# Interface mutations in a minibinder against a DUF3597 protein

The target was a bacterial DUF3597 domain-containing protein.

Target sequence: MPAAGSAAPASGSVDVGAILDAAVKKSGQALNWKTSIVDLIKALGLDSSLQHRKELAQELGYTGDINDSATMNVWLHKQVIQKLKDSGGKLPAGL

Starting binder sequence: LLAIMRALERLLRDLERVNRDAGGALDDHVRSSRRKVRRYRRLVRRYERDGAPEAARRELSTRIGILLIKIMFLIVVFERRARRLRRERANQ

Modelled complex:
């Protein structure tokens, strides 16, 4: 395997973590996008209401209790993070 | 810079397709995103052709990245909004 080929692919990657950190910094809000789906949605300037999160969970295939919002939010955050990774995004270690 | 711009253009096409399938429910988001994509494409081409300070490149990459992530999120949630709108019309 050529070493040059292995070193080149990083130029096509998107550093989602750095971008979201910059978005939070520009917003002036103390948003914890790494741990909170509500804060992640807020950092993007979108509707973070409980109703919209329930609808998103159902759309993404959540099979748990949608009235247990703490469990639902943890699941949603993992799904959105995974979809960002699948789209070519780099995320901080531990995510 | 070129790679992130290509990724943004691909996601815009996906958003446009998804919006058409939902009967235009995201028209305002698509219109706004299309304008920004055109502006960013021109800037990326100019910066890559003529060079630009690293700070300017980094700022443009950040703007492109924020829009890219917003479009990813809108695609994910698109069917939810379309289903709500269809439900509202069916109940009239």

All structures and binding effects described here were computed and would need to be confirmed by experiment.

## Helix 3 and its hydrophobic face

The first step introduced R80V in binder helix 3, where Arg80 had grazed target Glu59. Predicted binding was essentially unchanged, so the starting design remained the parent sequence. Val80 made no lasting target contact, while binder Arg81 gained a salt bridge to target Glu59, suggesting that Arg80 was dispensable.

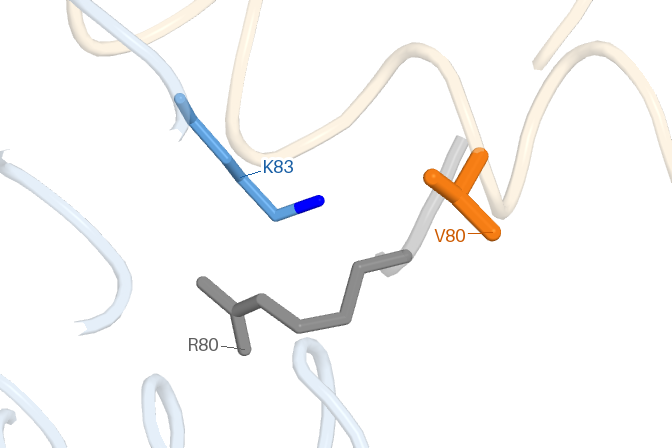
R80V near target Lys83, with the old binder laid onto the new pose, the old side chain in gray, the new one in orange and target residues in blue. In every panel, a dashed line is a polar contact in that particular model; the text counts only contacts that most of the models share.

In K70I+E79H, binder Lys70 had rested against target Leu46, whereas binder Glu79 had no stable partner. The pair was predicted to weaken binding and was dropped. The variant could not be placed reliably on the target. Branched isoleucine may have fitted less well than lysine's flexible chain, but neither mutation was tested alone.

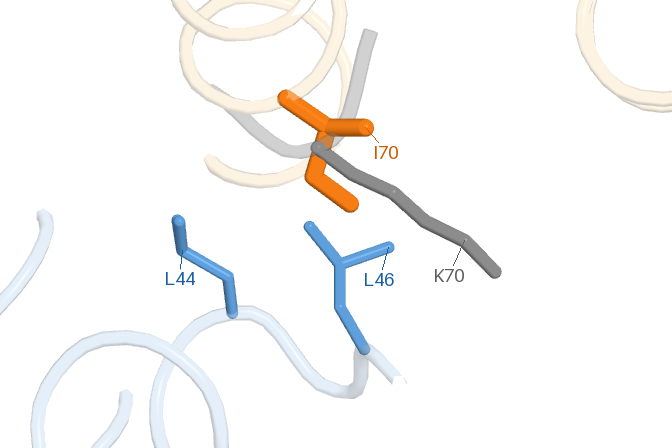
K70I beside target Leu44 and Leu46.

R80Y put an aromatic ring in place of the arginine that skimmed target Glu59. Expected affinity stayed level, and the parent sequence was retained. Tyr80 packed against target Glu59, which also formed a salt bridge with binder Arg81, and the binder's own Glu59 packed against target Lys26. These extra contacts apparently added little.

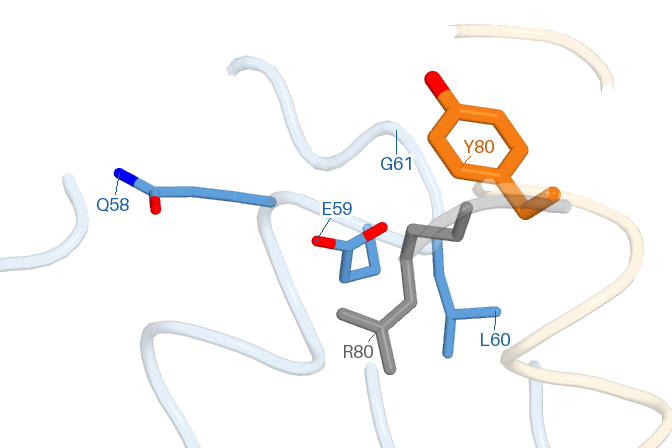
R80Y with target Gln58, Glu59, Leu60 and Gly61, the old binder superposed on the new pose.

G65L added a side chain where binder Gly65 had lightly touched target Ile19. By the model, this variant was less likely to bind, and it was discarded. No dependable binding arrangement emerged. Glycine probably left room for a close approach to the target helix, which leucine would obstruct.

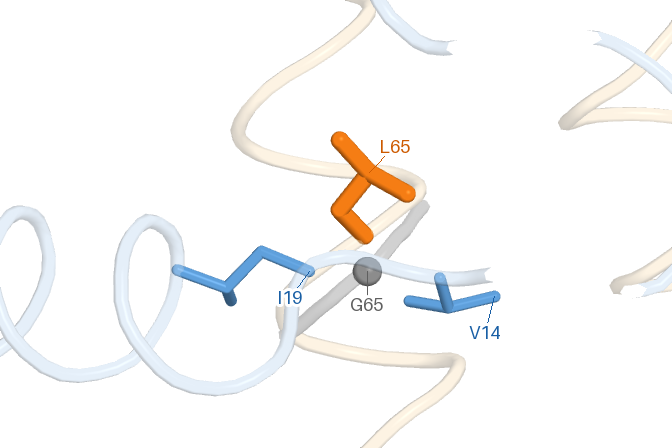
G65L near target Val14 and Ile19.

R83V+R84E replaced two arginines late in binder helix 3, neither in steady contact with the target. The combination was expected to reduce affinity and was not kept. Its placement was uncertain, so contacts offered no explanation. A shift toward negative charge may have been unfavorable near acidic target residues such as Glu59.

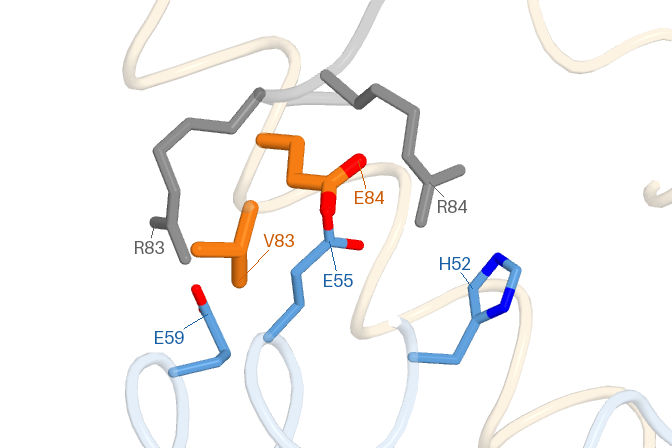
R83V+R84E laid onto the earlier design's pose, with target His52, Glu55 and Glu59.

## The target's N-terminal loop and helical surface

A7K lengthened a residue in binder helix 1 that had made no persistent target contact. The mutation was predicted to strengthen binding and entered the parent sequence. Lys7 brushed target Gly12, Ser13 and Val14, suggesting that a longer side chain could reach a loop that alanine could not.

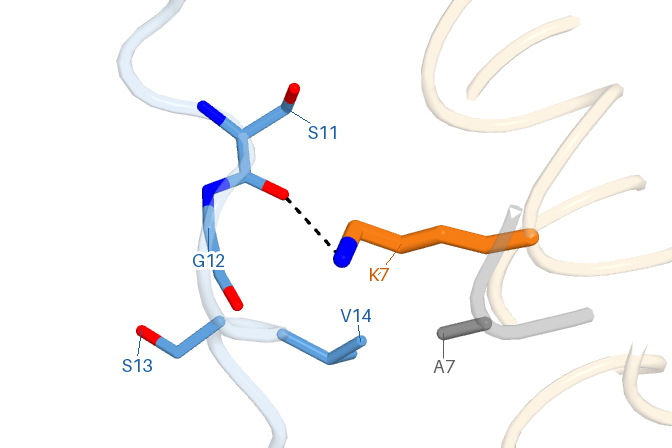
A7K alongside target Ser11, Gly12, Ser13 and Val14.

The next step, G65F, replaced the binder glycine lying close to target Ile19. The result was expected to be a much weaker binder and was rejected. As with leucine, the model found no reliable pose. Both outcomes pointed to a lack of space, despite the hydrophobic surroundings.

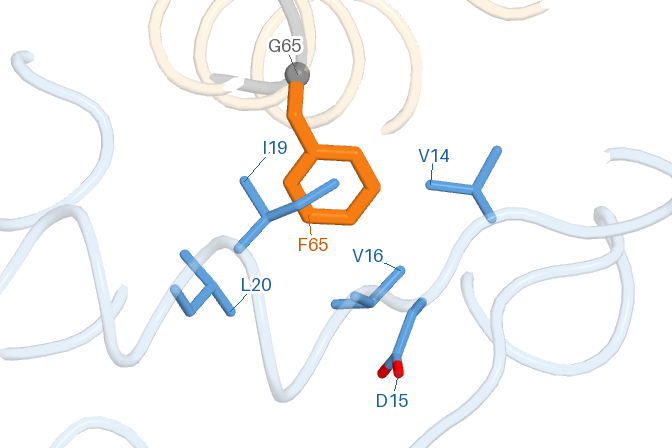
G65F laid onto the earlier design's pose, with target Val14, Asp15, Val16, Ile19 and Leu20.

R80K altered binder Arg80, which now donated a hydrogen bond to the backbone of target Leu60. Modelled binding hardly moved, and arginine was retained. Lys80 made only glancing contact with target Glu59, Leu60 and Gly61, so that hydrogen bond appeared to matter little.

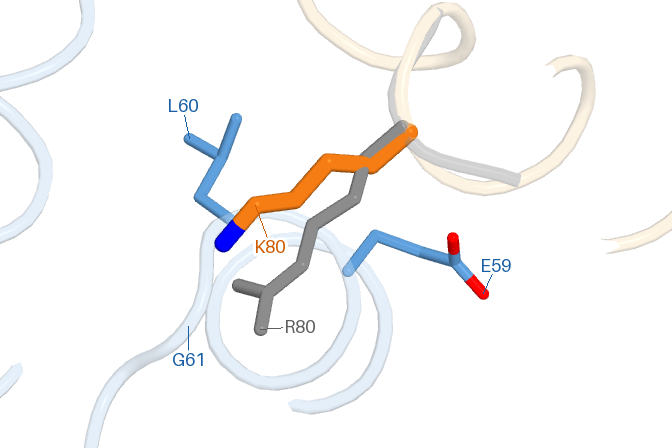
R80K near target Glu59, Leu60 and Gly61.

V77L enlarged a binder valine that had packed against target Leu56. It was predicted to weaken binding and was set aside. Leu77 reached both Leu56 and Leu60 of the target, so lost contact did not explain the result. The longer side chain may have crowded a site already suited to valine.

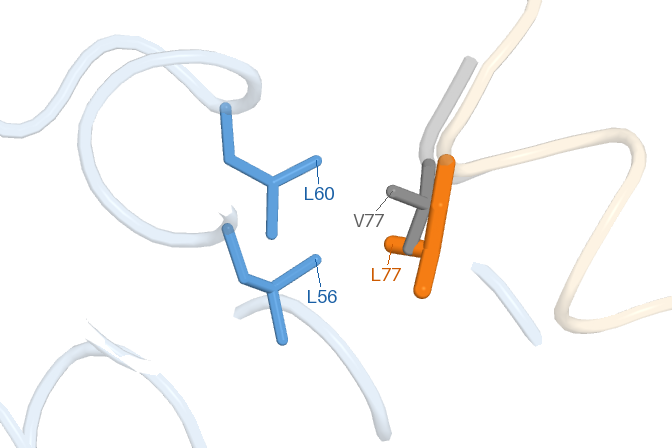
V77L against target Leu56 and Leu60.

## Helix 2 and the binding face of helix 3

A25V lay in binder helix 2, where alanine had no steady contact with the target. The model rated the variant more likely to bind, and it became the parent sequence, now carrying A7K+A25V. Val25 did not engage the target either. An indirect effect on the binder's own packing was possible, but the contacts gave no explanation.

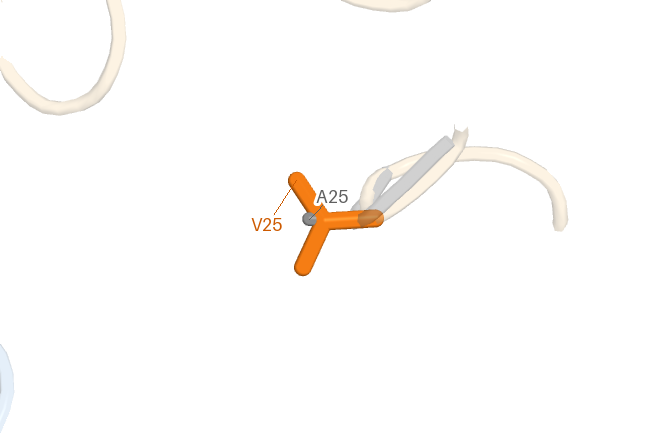
A25V, with no target residue close enough to be drawn.

R80W+R81Q changed adjacent binder arginines. Arg80 had grazed target Glu59 and Leu60, while Arg81 had packed against that glutamate and formed a salt bridge with it. The pair was expected to reduce affinity sharply and was discarded. Trp80 only brushed target Glu59, and Gln81 kept the packing without the salt bridge. Loss of the charge pair plausibly contributed, although tryptophan's bulk could also have been costly.

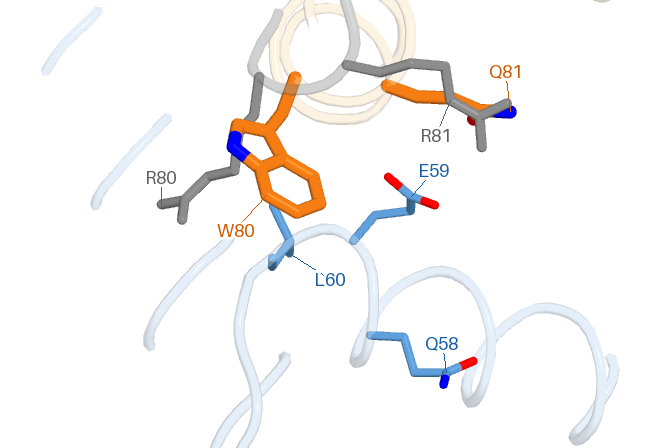
R80W+R81Q with target Gln58, Glu59 and Leu60.

In I69V+F78Y, binder Ile69 had sat against target Val16, Ile19 and Leu44, and binder Phe78 had just reached target Glu59. Together, the mutations were predicted to strengthen binding greatly, and both were carried forward. Val69 kept the same hydrophobic partners, while Tyr78 packed against target Glu59. Binder Lys7 also gained packing with target Gly12, as did binder Met72 with target Val14 and Val16. The smaller valine may have let the helix settle closer, and tyrosine's hydroxyl may have suited the polar edge, but their contributions were not separated.

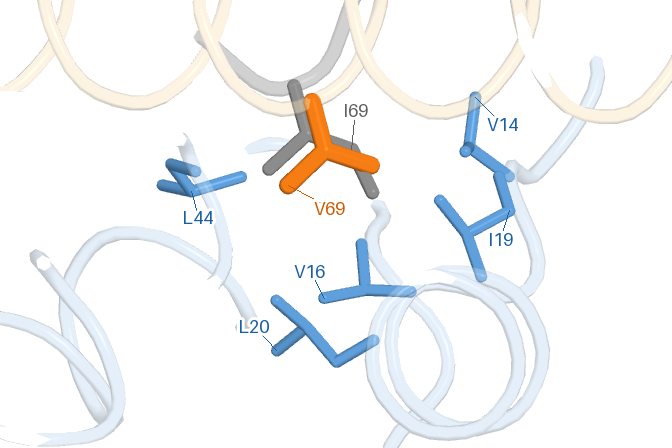
I69V among target Val14, Val16, Ile19, Leu20 and Leu44.

## The periphery near the target's N terminus

R17M removed a charge from binder helix 1, where Arg17 had faint contact with target Pro2. The variant was expected to bind about as well as the parent sequence and was not adopted. Met17 had no stable target partner, although binder Arg63 gained packing with target Lys26. The contact with proline seemed expendable.

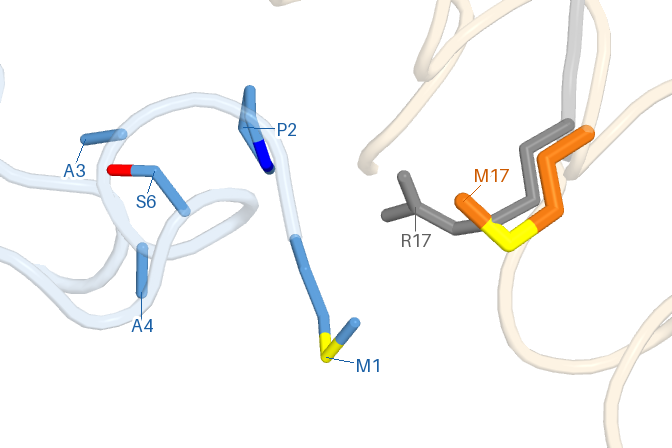
R17M near target Met1, Pro2, Ala3, Ala4 and Ser6.

R17I exchanged the same arginine near target Pro2 for a branched hydrophobic residue. Predicted affinity was again similar, and Arg17 stayed. Ile17 held no target contact. Elsewhere, binder Arg63 packed against target Lys26, and binder Arg80 met target Leu60 and hydrogen-bonded to the backbone of target Glu59. Position 17 probably lay too far out to matter much.

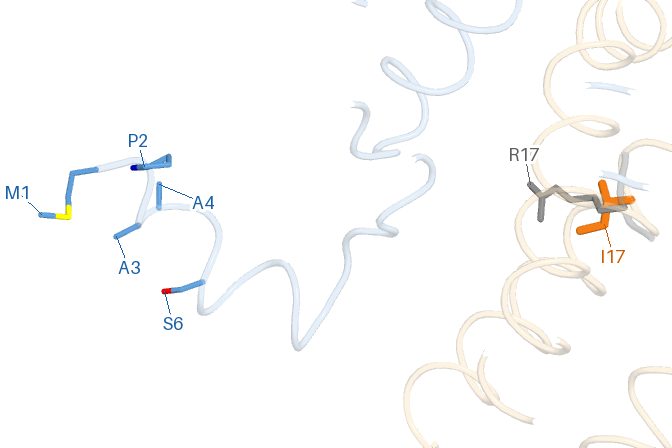
R17I near target Met1, Pro2, Ala3, Ala4 and Ser6.

R10L replaced another helix 1 arginine, one without a consistent target partner. It had no appreciable effect on computed binding and was left out. Leu10 remained unengaged, while binder Arg80 gained packing with target Leu60. Leucine apparently found no hydrophobic surface to cover.

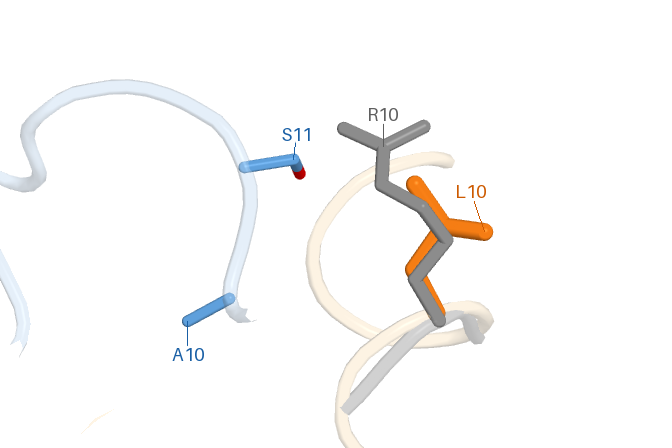
R10L with target Ala10 and Ser11.

R10K preserved the positive charge at that same noncontacting position. By the model, binding was about equally likely, and the parent sequence stood. Lys10 also formed no lasting contact, consistent with a site largely indifferent to charge.

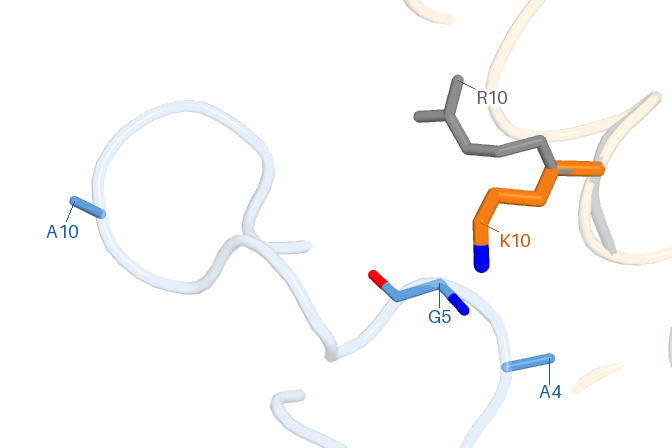
R10K with target Ala4, Gly5 and Ala10.

R86S shortened an arginine near the end of binder helix 3 that had no regular contact with the target. The mutation was predicted to be neutral and was not retained. Ser86 was likewise unpaired, suggesting that this position lay outside the binding surface.

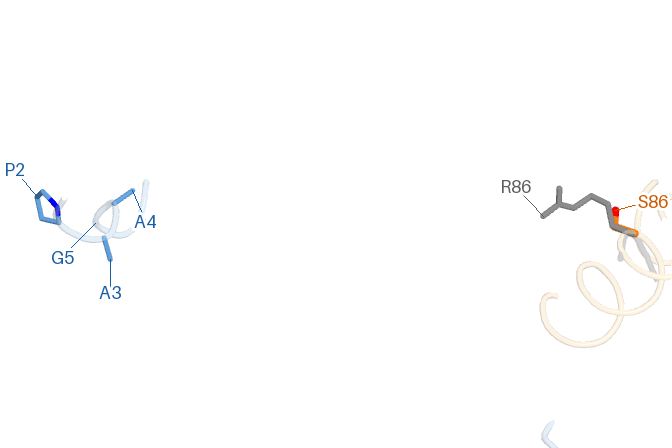
R86S near target Pro2, Ala3, Ala4 and Gly5.

## The charged edges of the interface

R81N replaced the binder arginine that both packed against target Glu59 and paired with its charge. The variant was expected to be a weaker binder and was dropped. Asn81 kept the packing and made a backbone hydrogen bond to that glutamate, but no salt bridge. Binder Val69, Phe73 and Val77 gained contacts with target Leu20, Ile41 and Leu56, respectively. Meanwhile, binder Lys7 lost its packing with target Gly12, and binder Val77 and Tyr78 lost theirs with target Glu59. Together with the earlier glutamine variant, this suggested that a long, positive side chain at position 81 helped anchor this edge.

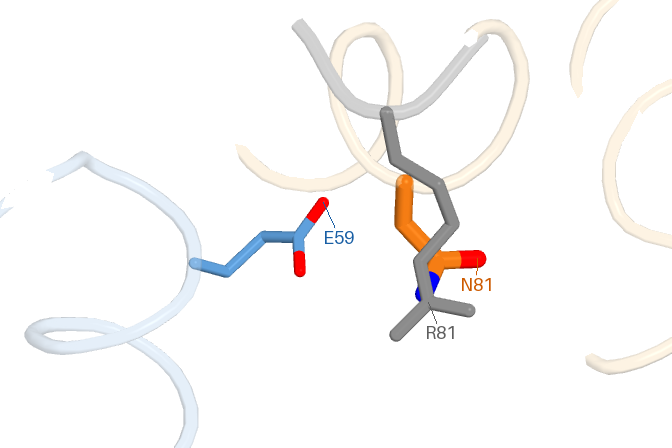
R81N beside target Glu59.

K7L+R63D altered two separate sites. Binder Lys7 had packed against target Gly12 and hydrogen-bonded to the backbone of target Ser13, while binder Arg63 had sat near the like charge of target Lys26. Expected affinity was little changed, and the parent sequence was kept. Leu7 skimmed target Ala10, Ser11 and Val14, and binder Met72 gained contact with target Ser11. Asp63 formed a salt bridge with target Lys26, but binder Glu59 lost its own bridge to that lysine. Gains and losses may therefore have cancelled.

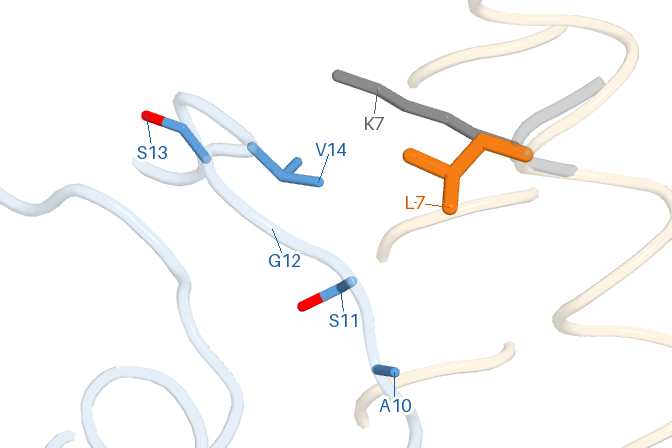
K7L alongside target Ala10, Ser11, Gly12, Ser13 and Val14.

## The interface as a whole

The best design carried A7K+A25V+I69V+F78Y. Its interface was modelled with confidence, and it was expected to be a much stronger binder than the starting design.

Final binder sequence: LLAIMRKLERLLRDLERVNRDAGGVLDDHVRSSRRKVRRYRRLVRRYERDGAPEAARRELSTRIGILLVKIMFLIVVYERRARRLRRERANQ

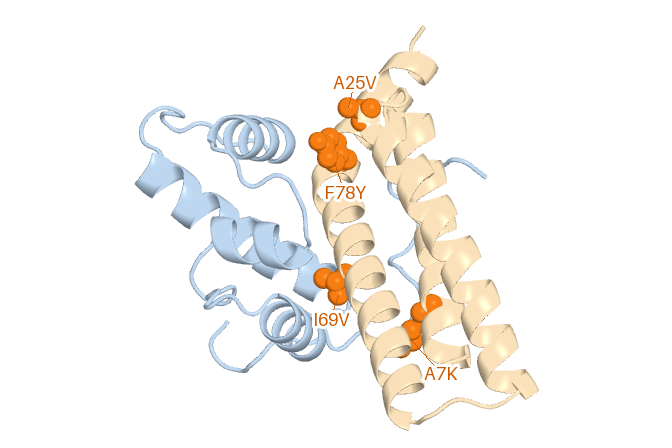
The final complex, with the target in pale blue, the binder in pale orange and side chains that differ from the start as orange spheres.

The predictions favored a closely fitted hydrophobic face on binder helix 3. Its Ile66 met target Ala23, and its Leu68, Val69 and Met72 together covered target Val14, Val16, Ile19, Leu44 and Leu84. Binder Phe73 lay among target Leu40, Leu44, Leu46, Leu56 and Val80, flanked by binder Lys70, Val76 and Val77. Small residues were preferred at several binder positions: glycine at 65, valine over leucine at 77, and valine at 69 when paired with Tyr78.

Around this core, the predictions favored binder Arg81 opposite target Glu59, a side chain long enough to reach the target's N-terminal loop at binder position 7, and valine at the noncontacting position 25. Target Lys26 paired with binder Glu59, and a second acid nearby, tested only with K7L, brought no net gain. Binder positions 10, 17, 80 and 86 tolerated the single mutations tried. The model disfavored added bulk at 65 or 77, loss of the positive charge at 81, and the combinations K70I+E79H, R83V+R84E and R80W+R81Q.